User: The target is antibiotic biosynthesis monooxygenase from Actinomycetes.

Target sequence: MSTLTLNVRFTAKPGREAELRDLLQGMIEPTLAESGCIRYELYLHPTDPSRMVLLEEWADADALDAHFRTPHLRALATAFQEVLVEPFQLRRFTEIE

Starting minibinder: MLEKAKRKLKEIFKKYGFDIEIYDDKQDGDEVTVKLKAFKGNEIAYKGVVAKFYRIKGSKDPNTYVVFIAIPIEGSDYYYAVLIPVNEN

A model of the two together, with the target as the first chain:
């Protein structure tokens, strides 16, 4: 059985780092409460405060699709346009077979 | 919903200075997936672009969506990605 693992990289605009961190941190509790969310962890760069990573694990593609239908994700989408210096970068991992 | 999604995508990309060519699309229930190329003038700016429209569950307005747009980064396993809140009317 395979899960979906995502690595999502964010870069904040200068001066908007704390705002981005608070936004991403605020996603943790509601996202972990979603059915099918296995892992949802925020990591901060040790010396560059603008760089942050979400490490996510989802039970399957249907679980991830359901995540994209949540009000809390839509709220995040609106805020991202103001605080990110560039589009976030996403990598999906599939099972090795 | 599929034709409205295509029209909305053209509008979104045009706002950022791109014309698009849609070459694949499908609708599976409330999910619309569109595949496209983006052009700046006569030159391809991005290819392999995937856009997915998701209806927001539990919204007071049933026409509330988010569109997820993923753009492959050449030579990388990563995509640039954008989330754009939209309303379908």

All structures and changes in binding here are computed predictions, unconfirmed by measurement.

What does the binder edit A81G do?

Advisor: A81G is predicted to stabilize the complex. In the binder's sixth strand, A81 makes a backbone hydrogen bond with target F88 and rests against that residue. Glycine keeps the bond and gives up the packing. Elsewhere, binder E31 and K52 gain salt bridges to target R69 and D65, respectively, so removing the methyl group may let the binder settle differently. This variant becomes the reference, the design on which edits are made and judged.

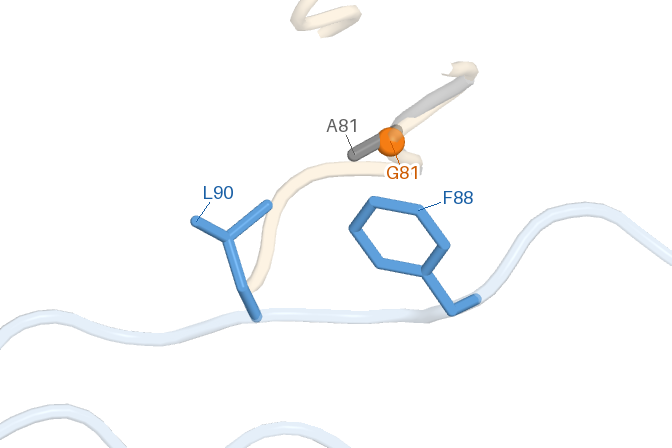
Binder edit A81G beside target F88 and L90, with the old side chain in gray, the new in orange and target residues in blue. Throughout, dashed lines are the polar contacts of just the one model drawn; the text counts only contacts that most of the models share.

User: What about I73L with V82N?

Advisor: Predicted binding is weaker, so the reference stays. Binder loop position 73 touches target Q89 with either side chain. In the sixth strand, V82 lies against target P87, whereas asparagine only grazes P87 and F88. Binder Y78 also switches its hydrogen bond from target N7 to R9. A polar amide probably suits the proline ring poorly, though the trial doesn't separate the edits.

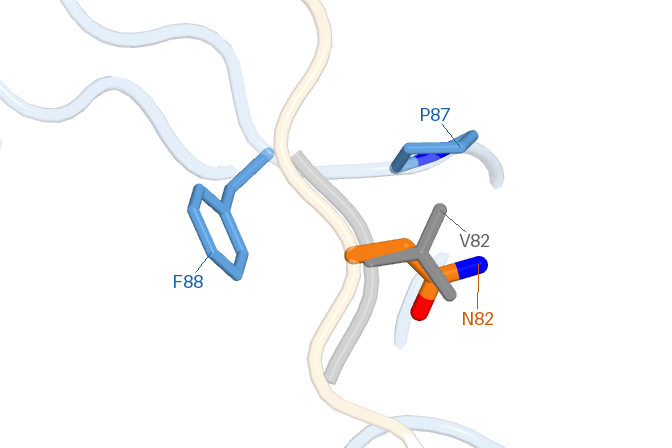
Binder edit V82N near target P87 and F88.

User: And V82M alone?

Advisor: It is predicted to be tolerated, with no clear gain, and isn't kept. Methionine covers target P87 as valine does, consistent with a nonpolar side chain being sufficient here. Binder K57 loses its packing against target R69, and binder Y78 its hydrogen bond to target N7, at no evident net cost.

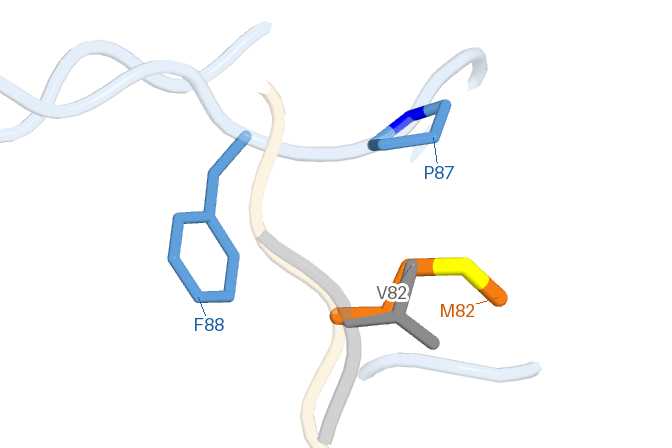
Binder edit V82M with target P87 and F88.

User: How does V82I compare?

Advisor: Predicted binding is essentially unchanged. Isoleucine retains valine's branched, hydrophobic character and its contact with target P87, and the extra carbon finds no new partner. The reference keeps V82.

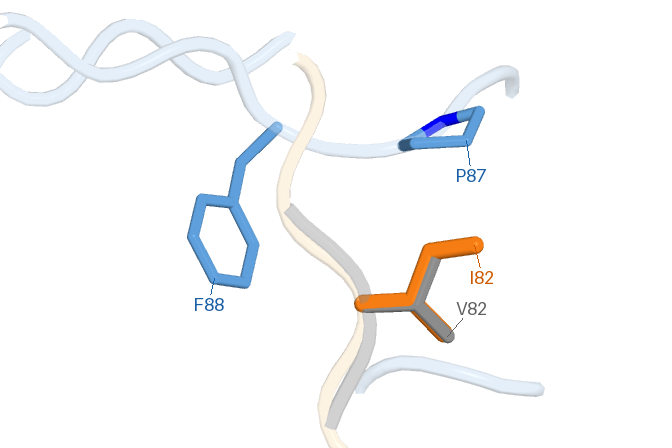
Binder edit V82I beside target P87 and F88.

User: What happens with Y54N and V86Q?

Advisor: They bring a large predicted loss and are dropped. Y54, in the binder's fourth strand, hydrogen-bonds to target D65 and lies against D65, F68 and R69. The shorter asparagine still touches F68 and R69 but no longer reaches D65, and the salt bridge from binder E31 to target R69 disappears. Binder position 86 keeps its backbone bond to target R74, so losing the tyrosine is the likelier cause, though it isn't isolated.

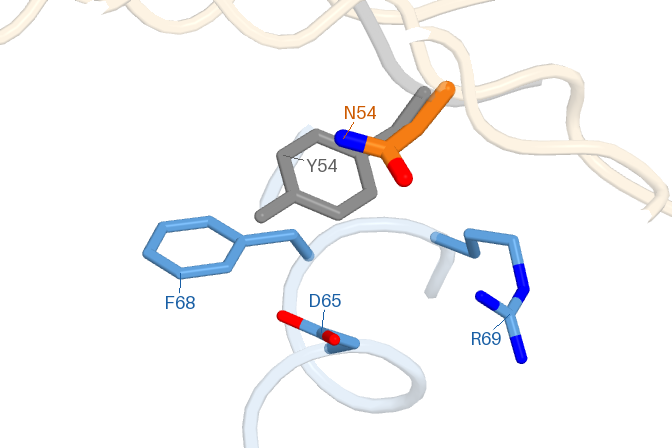
Binder edit Y54N with target D65, F68 and R69.

User: What does V66W do?

Advisor: It is predicted to destabilize the complex greatly. In the reference, V66 on the binder's fifth strand only brushes target F68, L73 and A77. Tryptophan presses against target R74 and A77, but binder I56 loses contact with target T70 and P71, and binder T64 with R74. The bulky ring seems to win its contacts at its neighbors' expense, and valine stays.

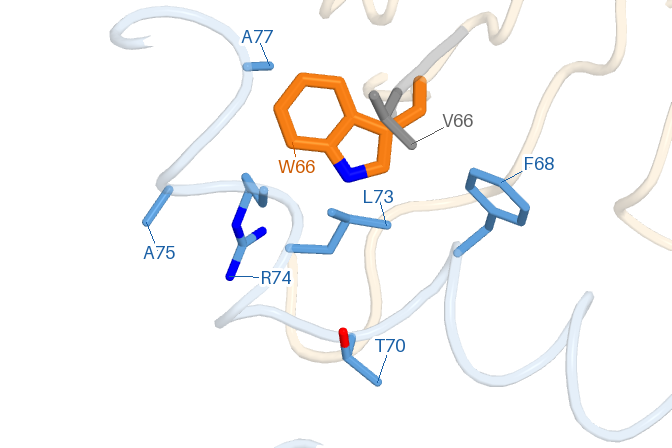
Binder edit V66W among target F68, T70, L73, R74 and A77.

User: How about R55Y together with Y80V?

Advisor: Predicted binding is much weaker, and neither edit is retained. Binder position 55, in the fourth strand, hardly meets target R69 either way. Y80, in the sixth, spans target P87 and Q89, while valine reaches only P87. Hydrogen bonds from binder Y78 to target N7 and binder N87 to target R74 also go. Losing the broad ring may matter most, but R55Y could contribute.

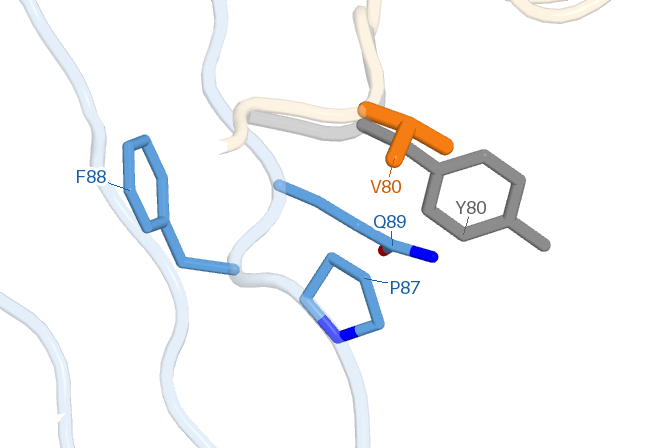
Binder edit Y80V beside target P87, F88 and Q89.

User: What comes of V66I?

Advisor: The edit is predicted to be neutral, leaving the reference as it is. Isoleucine reaches target R74, where valine makes only glancing contacts with that helix. Meanwhile, binder K52 loses its salt bridge to target D65, and binder K57 and P85 lose packing against target R69 and T78. These changes may cancel out.

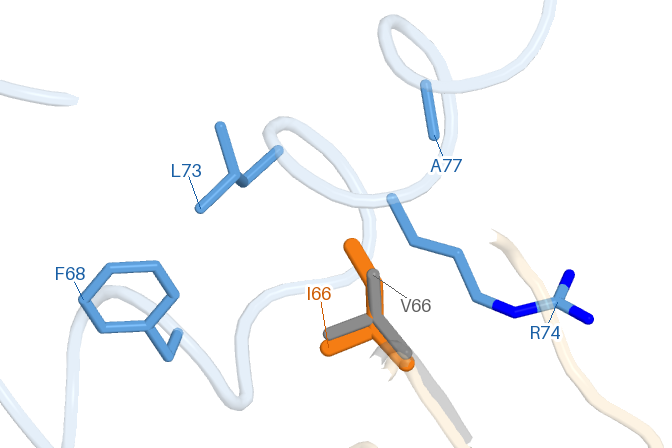
Binder edit V66I with target F68, L73, R74 and A77.

User: And D77W with I84Y?

Advisor: The pair is predicted to be severely damaging and is set aside. In the reference, binder loop residue D77 lies against target R91 and forms a salt bridge with it, while I84 in the sixth strand skims target Q81. The variant cannot be placed reliably on the target, so its contacts are unknown. Removing the charge pair is a plausible cause, though either edit could be responsible.

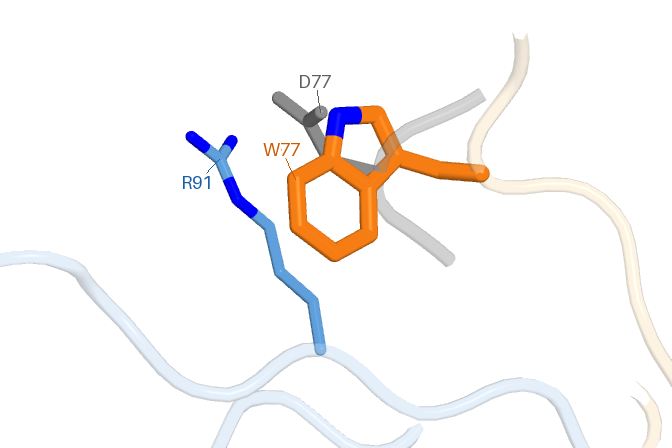
Binder edit D77W near target R91, with the variant laid onto the reference's pose.

User: What does E31M do?

Advisor: It gives a large predicted loss. E31, in the binder's second strand, sits near the like charge of target D65 but also forms a salt bridge with target R69. Methionine has no stable target contact, the binder shifts, and interactions of binder K52, K57 and Y78 are lost. The attraction to R69 apparently outweighs any repulsion from D65, and E31 stays.

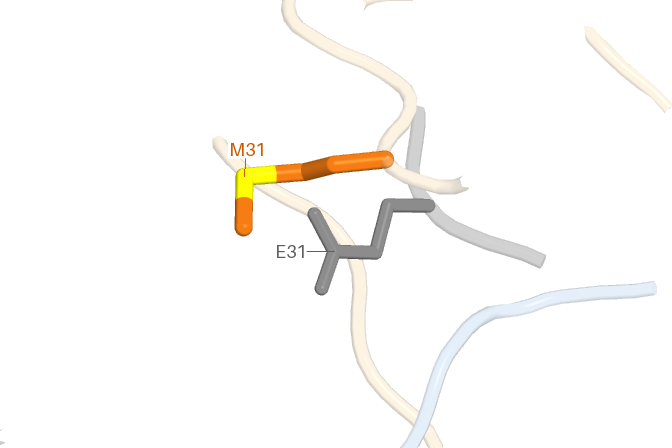
Binder edit E31M, with the old binder laid onto the new pose.

User: What about V66T and Y78W?

Advisor: Together they are predicted to be tolerated, without displacing the reference. Threonine at binder position 66 makes only faint contact, like valine. In the binder's loop, tryptophan covers the same target residues as Y78, namely N7, R9, Q89, L90 and R91, but lacks the hydrogen bond to N7. That bond therefore looks dispensable.

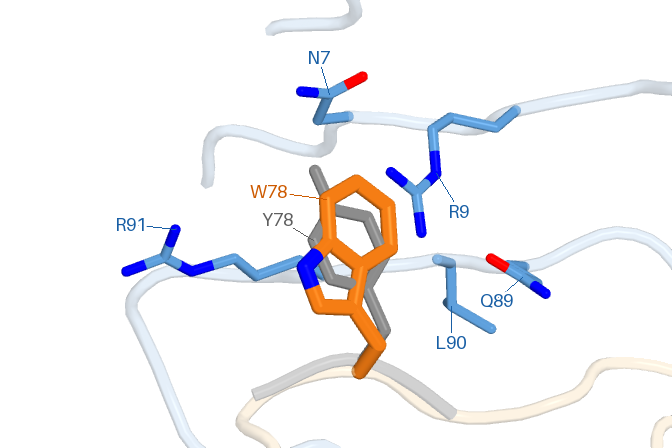
Binder edit Y78W against target N7, R9, Q89, L90 and R91.

User: How do Y78E and G81N fare?

Advisor: They are predicted to destabilize the complex strongly, so the reference holds. Binder E78 trades tyrosine's broad coverage for salt bridges to target R9 and R91. Binder N81 keeps the backbone bond to target F88, adds packing there and hydrogen-bonds to the backbone of target L90, while binder I73 loses target Q89. The new contacts look favorable and don't explain the result, nor show which edit is at fault.

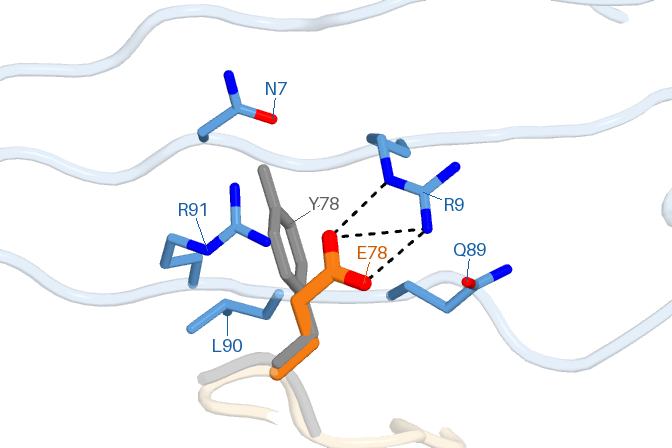
Binder edit Y78E with target N7, R9, Q89, L90 and R91.

User: And Y78E paired with Y79V?

Advisor: This is a predicted gain, and the variant becomes the reference. Binder E78 again replaces the ring's wide contact with salt bridges to target R9 and R91, and here it lies against both L90 and R91. At the start of the sixth strand, V79 keeps tyrosine's backbone bond to target L90 and adds packing against it. An acid suits the two arginines, and valine suits both a strand and a leucine neighbor, but neither edit can take sole credit. The contrast casts suspicion on G81N in the previous trial.

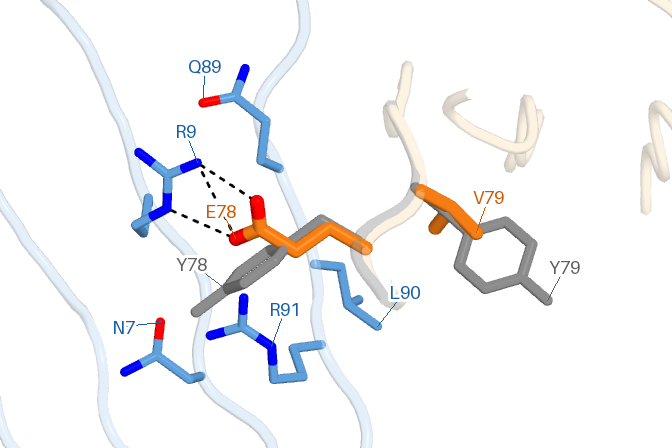
Binder edits Y78E and Y79V beside target N7, R9, Q89, L90 and R91.

User: What does D77W do by itself?

Advisor: Predicted binding is far weaker, so D77 remains. Tryptophan cannot replace aspartate's salt bridge to target R91, and again no dependable binding arrangement emerges. This edit is thus enough to do the damage without I84Y, whether through lost charge, added bulk or a change in the loop's shape.

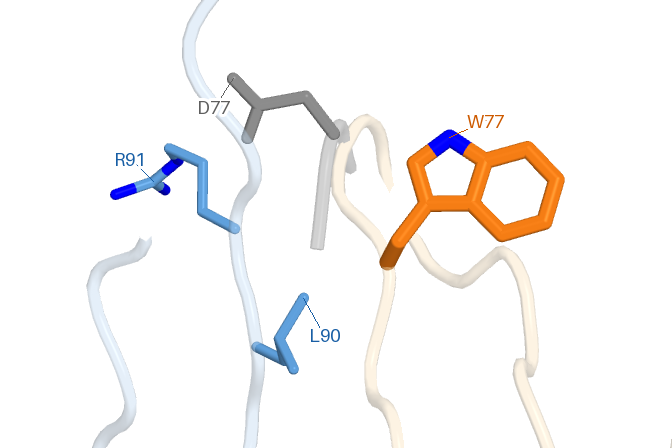
Binder edit D77W near target L90 and R91, with the variant laid onto the reference's pose.

User: What about E88L?

Advisor: E88L is predicted to be advantageous and joins the reference. The position is in a loop near the binder's C-terminus, and neither glutamate nor leucine makes a lasting contact with the target. Neighboring binder N87 even loses a hydrogen bond to target R74. The contacts don't account for this gain.

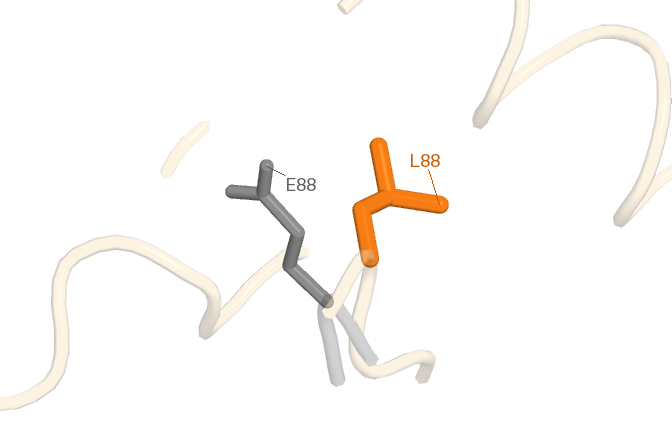
Close-up of binder edit E88L.

User: What happens with E78L and V86Y?

Advisor: A large predicted loss follows, and both are discarded. Leucine at binder position 78 touches target R9 but forfeits the salt bridges to R9 and R91. The binder shifts, and its D77 no longer nestles against R91. Binder Y86 preserves valine's backbone bond to target R74. This points to the lost charge, although the larger residue at 86 may share the blame.

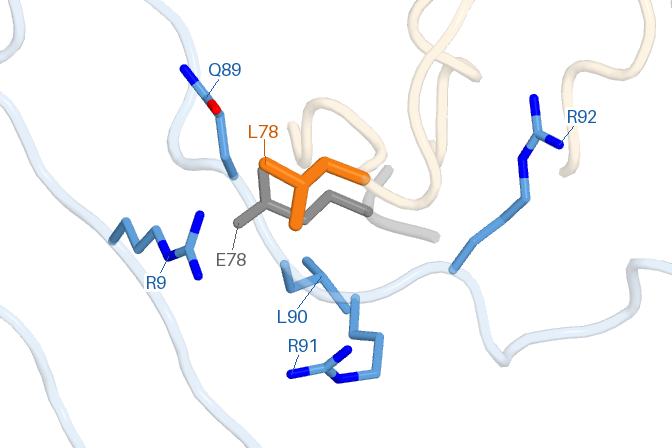
Binder edit E78L with target R9, Q89, L90, R91 and R92.

User: And E31M combined with K57L?

Advisor: The combination is predicted to be very damaging and isn't adopted. Binder M31 touches target R69 but cannot form glutamate's salt bridge. Binder loop residue 57 moves its backbone bond and packing from target R69 to R74 as the binder shifts. Both trials containing E31M alter the pose, suggesting that the glutamate helps position the binder. The effect of K57L alone is unknown.

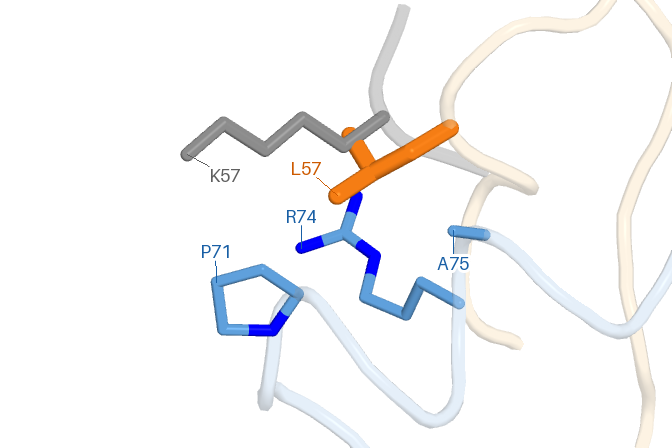
Binder edit K57L near target P71, R74 and A75, with the old binder laid onto the new pose.

User: What does G81N do on its own?

Advisor: It is predicted to destabilize the complex severely, and glycine stays. Binder G81 pairs with the backbone of target F88, whereas the asparagine variant has no trustworthy placement from which to read contacts. With glycine also favored over alanine, the likely reading is that a side chain here hinders the close approach of the two strands.

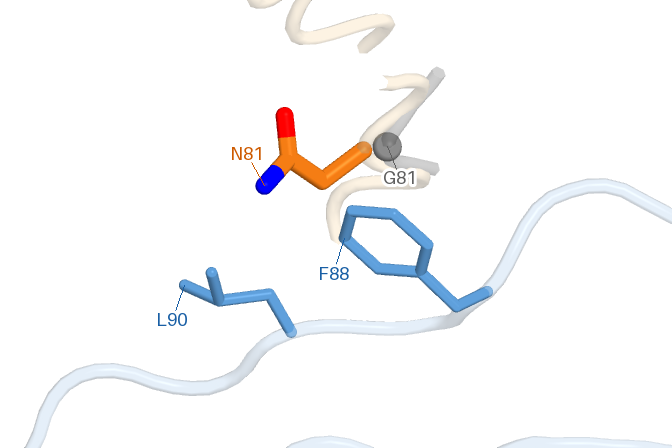
Binder edit G81N by target F88 and L90, with the variant laid onto the reference's pose.

User: How about I56D with I84L?

Advisor: Predicted binding is weaker, so the reference stands. Binder loop residue I56 lies across target R69, T70, P71 and R74. Aspartate gains a salt bridge to R74 but touches only that residue. Binder L84 meets target Q81 more fully than isoleucine does. However, binder Y65 and V86 lose their backbone bonds to R74, and P85 its packing there. The new charge pair may draw the arginine away from its other partners, though the edits aren't tested separately.

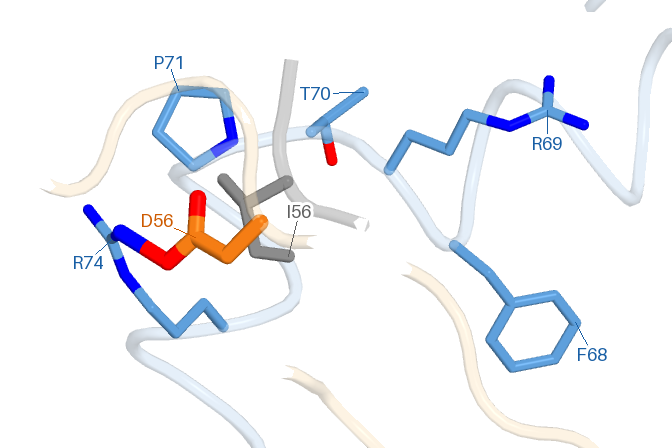
Binder edit I56D among target F68, R69, T70, P71 and R74.

User: Which design is best overall, and what does this target want from a binder?

Advisor: The best carries Y78E, Y79V, A81G and E88L. Its predicted binding is much stronger than the starting design's, and its interface is modelled with confidence.

Final sequence: MLEKAKRKLKEIFKKYGFDIEIYDDKQDGDEVTVKLKAFKGNEIAYKGVVAKFYRIKGSKDPNTYVVFIAIPIEGSDEVYGVLIPVNLN

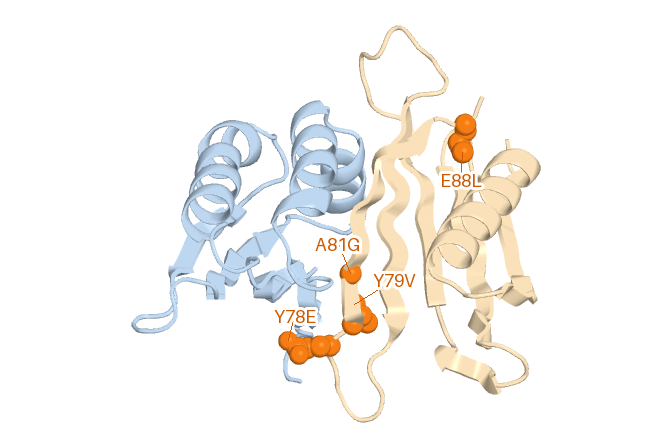
The whole final complex, with the target in pale blue, the binder in pale orange and side chains that differ from the start as orange spheres.

The predictions favor a binder strand paired with the target's strand, through backbone bonds from binder 79 to target L90 and binder 81 to target F88. Glycine does best at 81, and valine at 79 succeeds alongside E78. Beside them, the favored designs keep aromatic Y80 over target P87 and Q89, and a nonpolar residue at 82, where valine, isoleucine and methionine are comparable.

They also favor acids facing particular target arginines: binder D77 with R91, E78 with R9 and R91, and E31 with R69. Aromatic rings are workable at binder 78 too.

Along the target's helical face, the best design keeps binder Y54 against target D65, F68 and R69, hydrophobic I56 over target T70 and P71, and backbone bonds to target R74. Binder F68, L83 and P85 add nonpolar packing, although no trial tests them. Leucine at binder 88 is favored for reasons the interface doesn't reveal.

On the binder, the predictions argue against tryptophan at 66 or 77, asparagine at 81 and methionine at 31. With less certainty, because the edits come in pairs, they also disfavor shrinking Y54 or Y80, leucine at 78, and small polar residues at 56 or 82.